The target is the bifunctional protein PaaZ from Planctomycetia, possibly a single domain of it.

Target sequence: MAESLHYDDLELGDVWESRGRTITETDVVNFGTLTGDTDPLHMDVEFAQTTPFRQRIAHGLLGLSLAAGLASECPRVKTDAFSQISEWSFLKPIYFGDTVRVITEVVDKRDSGRRRGQVTWRRRLVNQRNETVQEGLFDTVVSMSPIALMNRRRAA

Starting binder sequence: MSEEFEKLVREHLEEKRKTTGLYSDDEFLEMNVEYYLEQKKKNPDMTLEEIADMVEKLMAPFI

In silico complex, binder last:
């Protein structure tokens, strides 16, 4: 069973790629119902045909939500807090039937006291054609391992 | 179909790409060029600005 990573296990430039997730009509209808965003671009086949997309598309925020979800196990991390999403860009539509996965990279680490640190992750949501459809930054607070805490006490 | 209008459309979408990040994907940009040209053909009296306003209303803020 894979153990969760701690702050001290992470290195700048570490990269993970999640498994794929196919987006279905059910996903989009459920997201629309849950959030109240029932815009015809997501819900109305006939309306969507009249737009540049020529078909219904998933909500951009569904894509962001899936990026967070797919990333939660890839890697599994001892996360104490999820503090910020920044610079998130919606670059390409996600169509029904598209398969997305998230590529996560550690791009910054900052010590935050003795027991944890802040990590900035770059995440790219990528479709079945290897095109980036969304991307941006997540900031989290991650716990240090018990071993790292012991080492810090001795070094101090 | 006017080559001059297509140039204006491309200039418009390129400016949107620079200022907002929209249309950064070349394929999506081309889809939109085709859509603008189609709308101009259907409504020859519409200006680029009028077609752009229509397209923005048709595209939700969440691509």
């Amino acid at each position: 069973m894979a153990e969760s990573l701690h702050y001290d296990d992470l290195e700048l430039g570490d990269v993970w790629e999640s498994r794929g997730r196919t987006i279905t009509e059910t996903d989009v209808v459920n997201f629309g119902t849950l959030t109240g965003d029932t815009d015809p671009l997501h819900m109305d086949v006939e309306f969507a045909q009249t737009t540049p997309f020529r078909q219904r598309i998933a909500h951009g925020l569904l894509g962001l939500s899936l990026a967070a979800g797919l990333a939660s196990e890839c890697p599994r991390v001892k996360t104490d807090a999820f503090s910020q999403i920044s610079e998130w860009s919606f670059l390409k539509p996600i169509y029904f039937g598209d398969t997305v996965r998230v590529i996560t990279e550690v791009v910054d680490k900052r010590d935050s006291g003795r027991r944890r640190g802040q990590v900035t992750w770059r995440r790219r949501l990528v479709n079945q054609r290897n095109e980036t459809v969304q991307e941006g930054l997540f900031d989290t607070v991650v716990s240090m391992s018990p071993i790292a805490l012991m080492n810090r006490r001795r070094a101090a | 179909m006017s080559e001059e209008f297509e140039k204006l459309v491309r200039e418009h979408l390129e400016e949107k790409r620079k200022t907002t990040g929209l249309y950064s994907d070349d394929e999506f940009l081309e889809m939109n060029v085709e859509y603008y040209l189609e709308q101009k053909k259907k409504n020859p009296d519409m200006t680029l600005e009028e077609i752009a306003d229509m397209v923005e209303k048709l595209m939700a803020p969440f691509i």

All structures and binding effects described here are computed, and none has been measured.

In round 1, L58I with A60W makes predicted binding about the same as for the starting design, which remains the template. Both positions lie in the binder's third helix. Neither design settles into a reliable pose on the target, so there are no contacts to interpret.

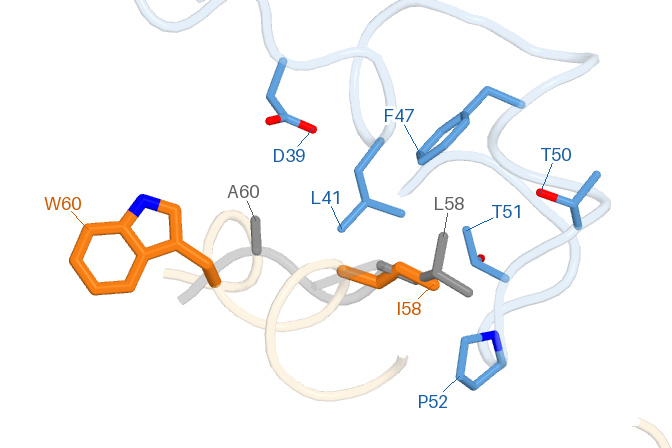
L58I and A60W near target Asp39, Leu41, Phe47 and Pro52, with old side chains gray, new ones orange and target residues blue. These views use one predicted model apiece and draw its polar contacts as dashes; the text follows the consensus of the predictions, so the two can differ.

If the binder takes on V55G in round 2, its engagement with the target will likely be impaired. The pose remains uncertain, so contacts offer no explanation. Glycine removes a hydrophobic side chain and may also loosen the third helix. The template keeps Val55.

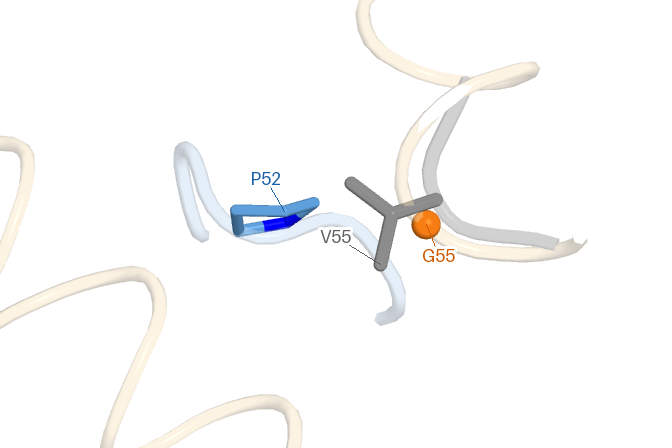
V55G near target Pro52.

For predicted binding, round 3's pair of second-helix substitutions, E27D and E38W, is harmful. One shortens an acidic side chain and the other replaces an acid with a bulky ring. With no dependable pose before or after, the cause is unclear, and both are dropped.

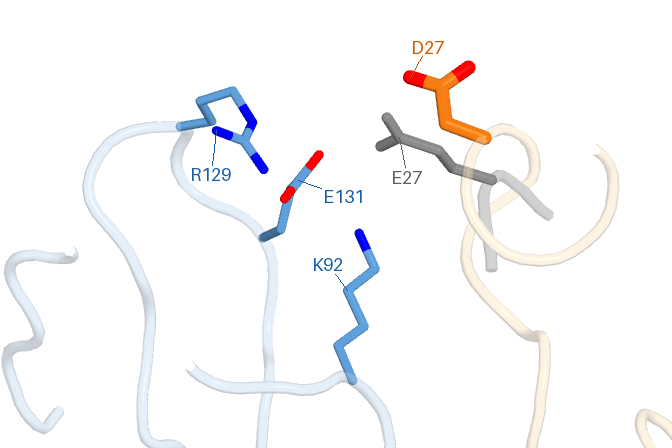
E27D near target Lys92, Arg129 and Glu131.

In round 4, L58F with A60F leaves predicted binding essentially unchanged. The binder's new Phe58 rests against target Phe47, while Phe60 finds no consistent partner. The aromatic contact brings no net gain, and the template stays as it is.

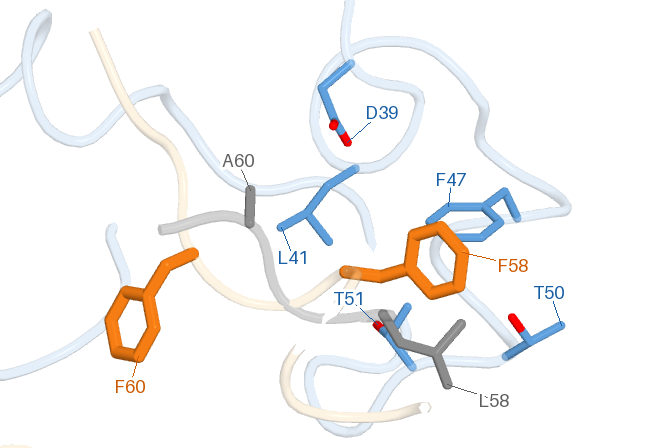
L58F and A60F near target Asp39, Leu41, Phe47, Thr50 and Thr51.

If the binder takes on P61K and F62M in round 5, its engagement will likely be enhanced. A defined pose now appears where the template had none. At the end of the third helix, binder Lys61 forms a salt bridge with target Asp39 and a backbone hydrogen bond to His42. Binder Met62 nestles against target Phe53, Ile57 and Pro93, and its backbone hydrogen-bonds to that of Gly60. A complementary charge and a flexible hydrophobic chain could each help, but their effects cannot be separated. Both enter the template.

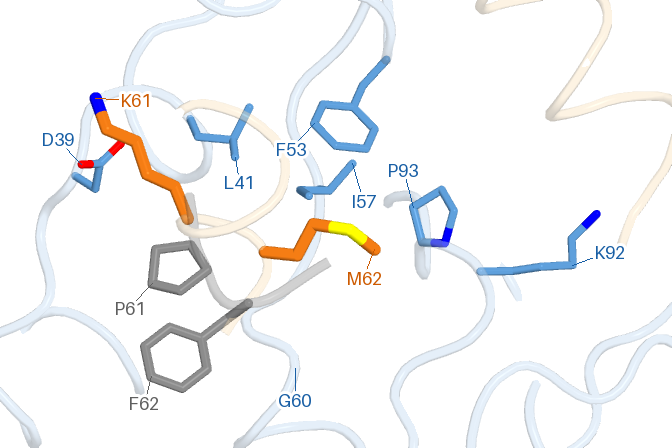
P61K and F62M with target Asp39, Phe53, Ile57, Gly60 and Pro93.

For predicted binding, round 6's Y35E is very harmful. In the template, Tyr35 of the second helix lies across target Thr50, Thr51 and Pro52 and hydrogen-bonds to the Thr50 backbone. With glutamate there, the pose becomes unreliable, probably because a charged chain cannot replace the ring's broad packing surface. Tyr35 stays.

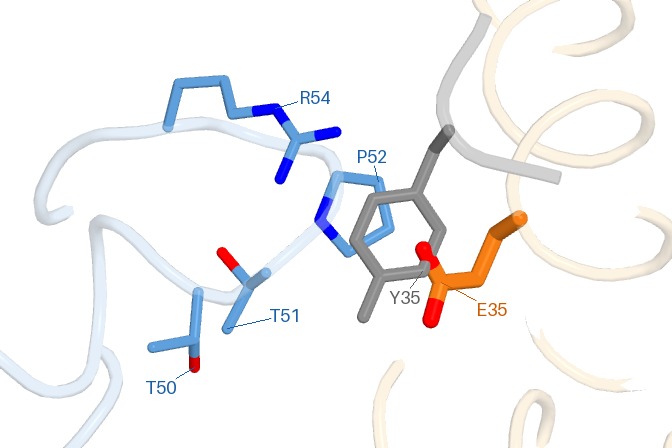
Y35E with target Thr50, Thr51, Pro52 and Arg54.

In round 7, E38S makes predicted binding weaker. Binder Glu38 forms a salt bridge with target Arg54, whereas the short, neutral serine makes no lasting contact. Binder Met31 picks up target Phe53, but binder Tyr35 stops packing against Thr50. The lost charge pair is the likeliest cause, and the template keeps Glu38.

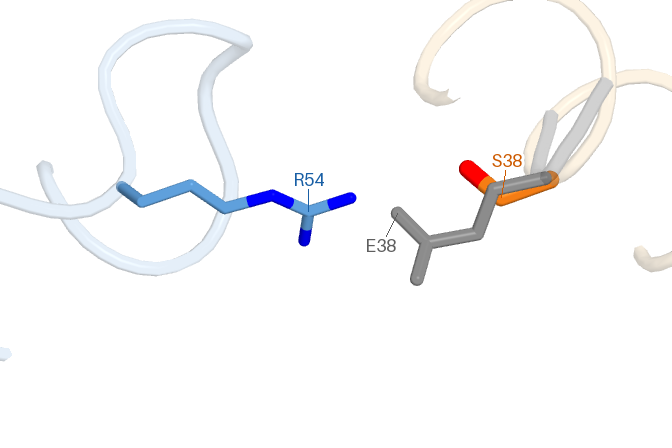
E38S with target Arg54.

If the binder takes on E34D in round 8, its engagement will likely be preserved. Either acid at this second-helix position only grazes target Arg54, which may explain why length matters little. The substitution is not carried forward.

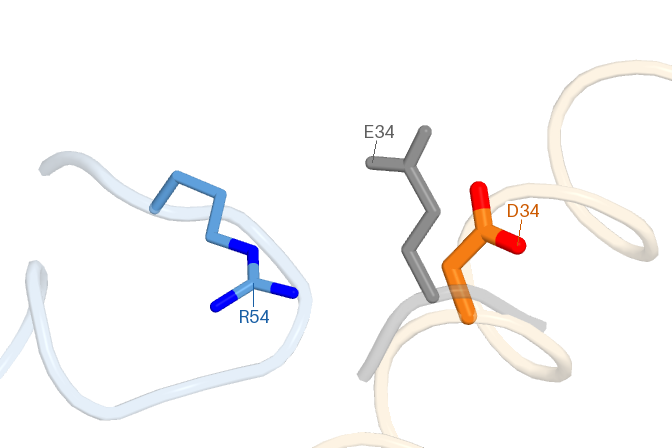
E34D with target Arg54.

For predicted binding, round 9's E38A with V55L is harmful. The template pairs Glu38 with target Arg54 and sets Val55 against target Pro52, while the variant has no trustworthy pose. Losing the acid fits round 7, although the larger leucine may also contribute. Neither is kept.

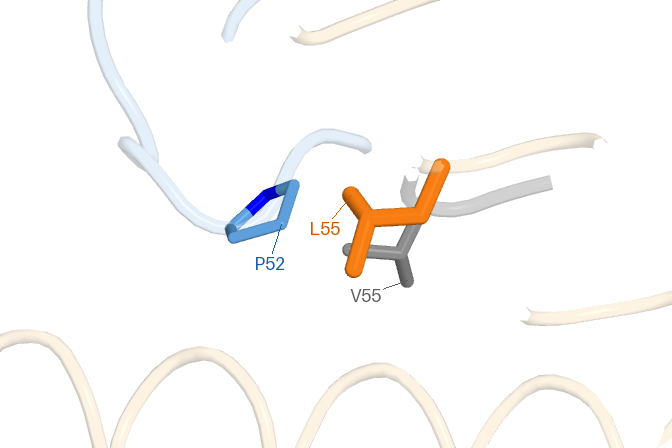
V55L with target Pro52.

In round 10, D25Q with I63L makes predicted binding weaker. Asp25, in the loop before the binder's second helix, forms a salt bridge with target Lys92 despite the nearby negative charge of Glu131. The binder's terminal Ile63 touches target Leu61 and Phe90 and makes backbone hydrogen bonds with Gly60 and Leu61. The variant loses a clear pose, perhaps through the missing charge or the reshaped terminal side chain, and is discarded.

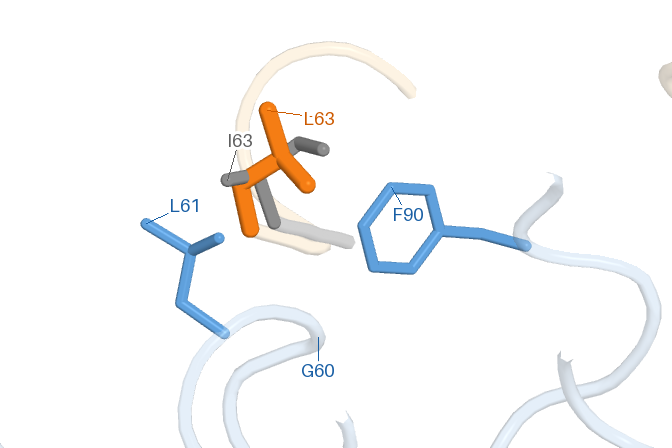
I63L with target Gly60, Leu61 and Phe90.

If the binder takes on I63P in round 11, its engagement will likely be enhanced. Proline retains the backbone bonds to target Gly60 and Leu61 and the packing against Phe90, but no longer packs against Leu61. Binder Lys61 also loses its bond to target His42, and binder Met62 its contact with Ile57. The contacts therefore do not explain the gain; proline's ring may hold the terminus in a suitable shape. Pro63 joins the template.

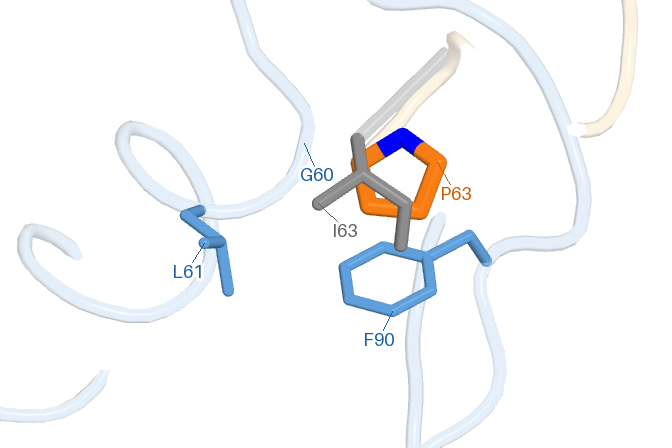
I63P with target Gly60, Leu61 and Phe90.

For predicted binding, round 12's combination of S24K, Y35F and M59V is beneficial. In the binder's loop, Lys24 lies against target Leu91, which serine only brushed. Binder Phe35 still covers target Thr50, Thr51 and Pro52 without tyrosine's hydrogen bond, suggesting that the ring matters more than the hydroxyl. In the third helix, Val59 just skims target Phe53, where methionine packed against both Pro52 and Phe53. Target Pro52 also gains binder Met31 as a partner and loses binder Val55. No single substitution can be credited, and all three enter the template.

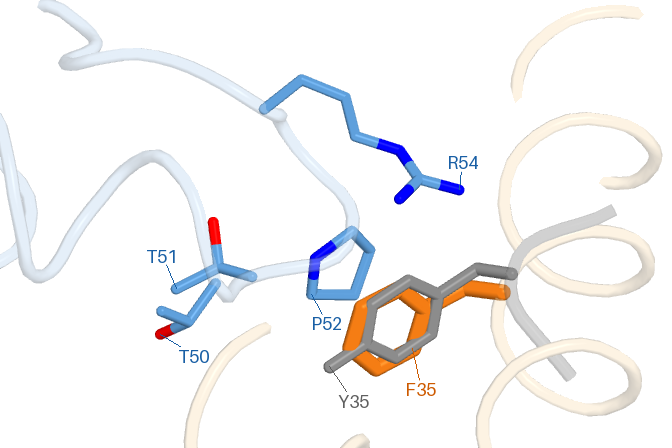
Y35F with target Thr50, Thr51, Pro52 and Arg54.

In round 13, M31L with K61T makes predicted binding much weaker. The template's Met31, in the second helix, touches target Pro52, and its Lys61 pairs with target Asp39. The variant has no dependable pose. Threonine cannot form that salt bridge, and branched leucine may fit less well than methionine, so either could be responsible. Both are dropped.

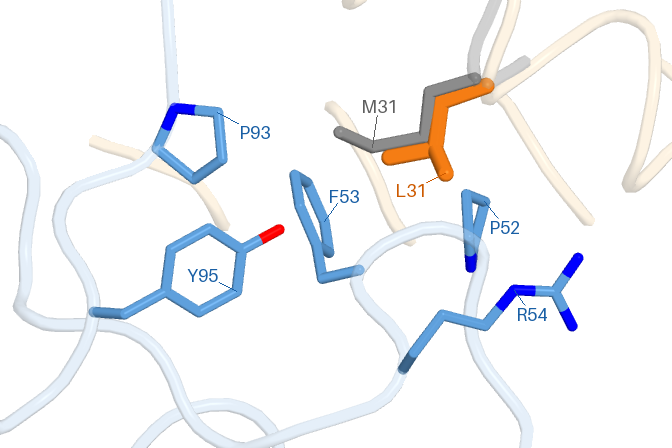
M31L with target Pro52, Phe53 and Pro93.

If the binder takes on F35W and P63T in round 14, its engagement will likely be severely impaired. Binder Trp35 hydrogen-bonds to the target's Thr50 backbone and packs against Thr51 and Pro52, though no longer against Thr50. Binder Thr63 keeps proline's contacts, while binder Val55 and Met62 gain target Pro52 and Pro93, respectively. These contacts do not account for so large a drop. An oversized ring or a looser terminus might, and the template is unchanged.

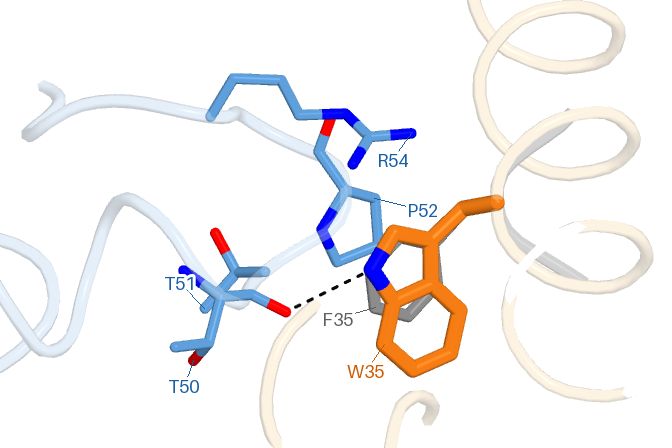
F35W with target Thr50, Thr51, Pro52 and Arg54.

For predicted binding, round 15's E27Q with E38K is harmful. Binder Gln27 trades glutamate's salt bridge with target Lys92 for a hydrogen bond and packing, and removes a like charge near Glu131. Binder Lys38 loses the pairing with target Arg54, which it would tend to repel. The lost salt bridges probably outweigh a new contact between binder Met62 and target Pro93. Neither substitution is kept.

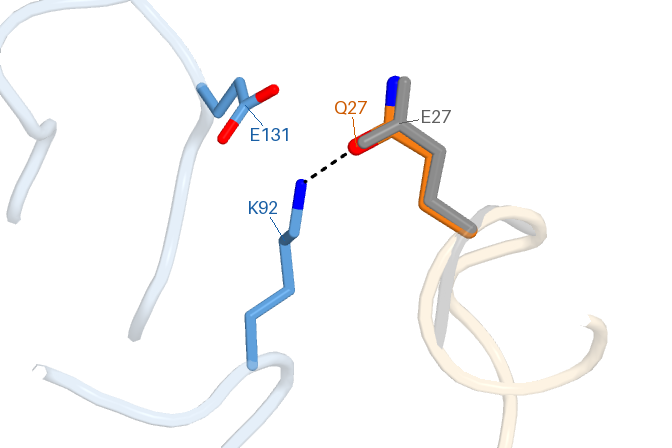
E27Q with target Lys92 and Glu131.

In round 16, M1G with E27D makes predicted binding stronger. The binder's first residue has no stable target contact in either form. Binder Asp27 keeps the salt bridge with target Lys92 and now packs against it too, though Glu131 remains close. Binder Met31 and Met62 both gain target Pro93. The shorter acid may allow a closer fit, but M1G could also contribute. E27D fared differently in round 3, where it came with E38W on an earlier template. Both substitutions are carried forward.

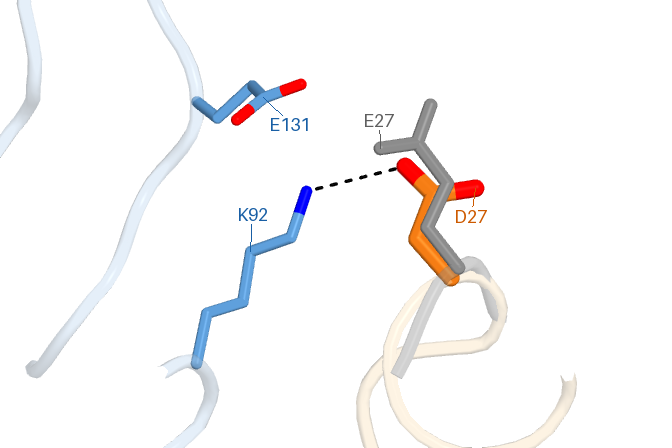
E27D with target Lys92 and Glu131.

If the binder takes on F28L, M31L and M62I in round 17, its engagement will likely be greatly impaired. In the template, second-helix Phe28 contacts target Phe53 and Pro93, Met31 contacts Pro52 and Pro93, and Met62 contacts Phe53, Phe90, Lys92 and Pro93. The variant has no reliable pose. All three replacements are hydrophobic, so shape is the probable problem, although no one of them can be singled out. All are dropped.

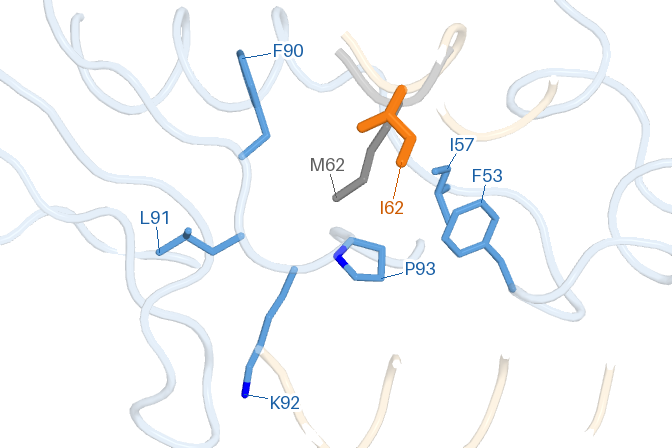
M62I with target Phe53, Phe90, Lys92 and Pro93.

The best design is the template from round 16, carrying M1G, S24K, E27D, Y35F, M59V, P61K, F62M and I63P. It has a well-defined modelled interface and is predicted to bind far better than the starting design.

Final binder sequence: GSEEFEKLVREHLEEKRKTTGLYKDDDFLEMNVEFYLEQKKKNPDMTLEEIADMVEKLVAKMP

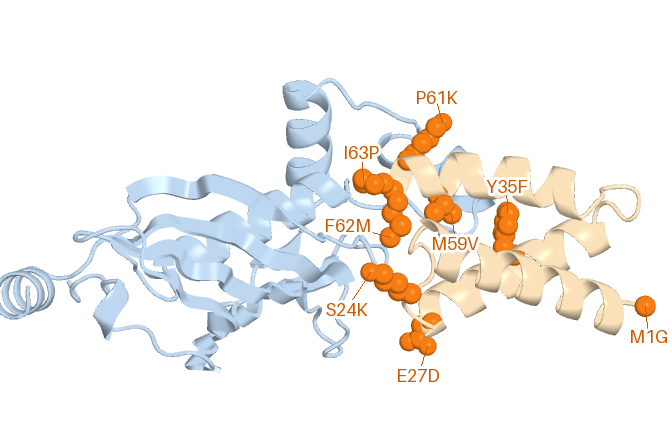
The final complex, with the target pale blue, the binder pale orange and side chains that differ from the start as orange spheres.

The predictions favor a binder that covers the target's hydrophobic surface around Pro52, Phe53, Phe90 and Pro93, here with Phe28, Met31 and Met62. They favor a phenylalanine-sized ring at binder position 35 over target Thr50 to Pro52, supported by binder Val55 against Pro52 and Leu58 against Phe47 and Thr51. At the binder's terminus they favor proline, which touches target Phe90 and keeps backbone bonds to Gly60 and Leu61.

Around that core, the favored design matches the target's charges: acids at binder positions 25 and 27 for Lys92, glutamate at 38 for Arg54, and lysine at 61 for Asp39. Binder Lys24 adds packing against target Leu91 and a hydrogen bond to Ser89.

The clearest things to avoid, each predicted to hurt on its own, are glutamate at binder position 35, glycine at 55 and loss of the acid at 38. Removing the other paired charges, putting branched side chains at 28, 31 or 62, and placing tryptophan at 35 or threonine at 63 also look unfavorable, though these were tested only in combinations.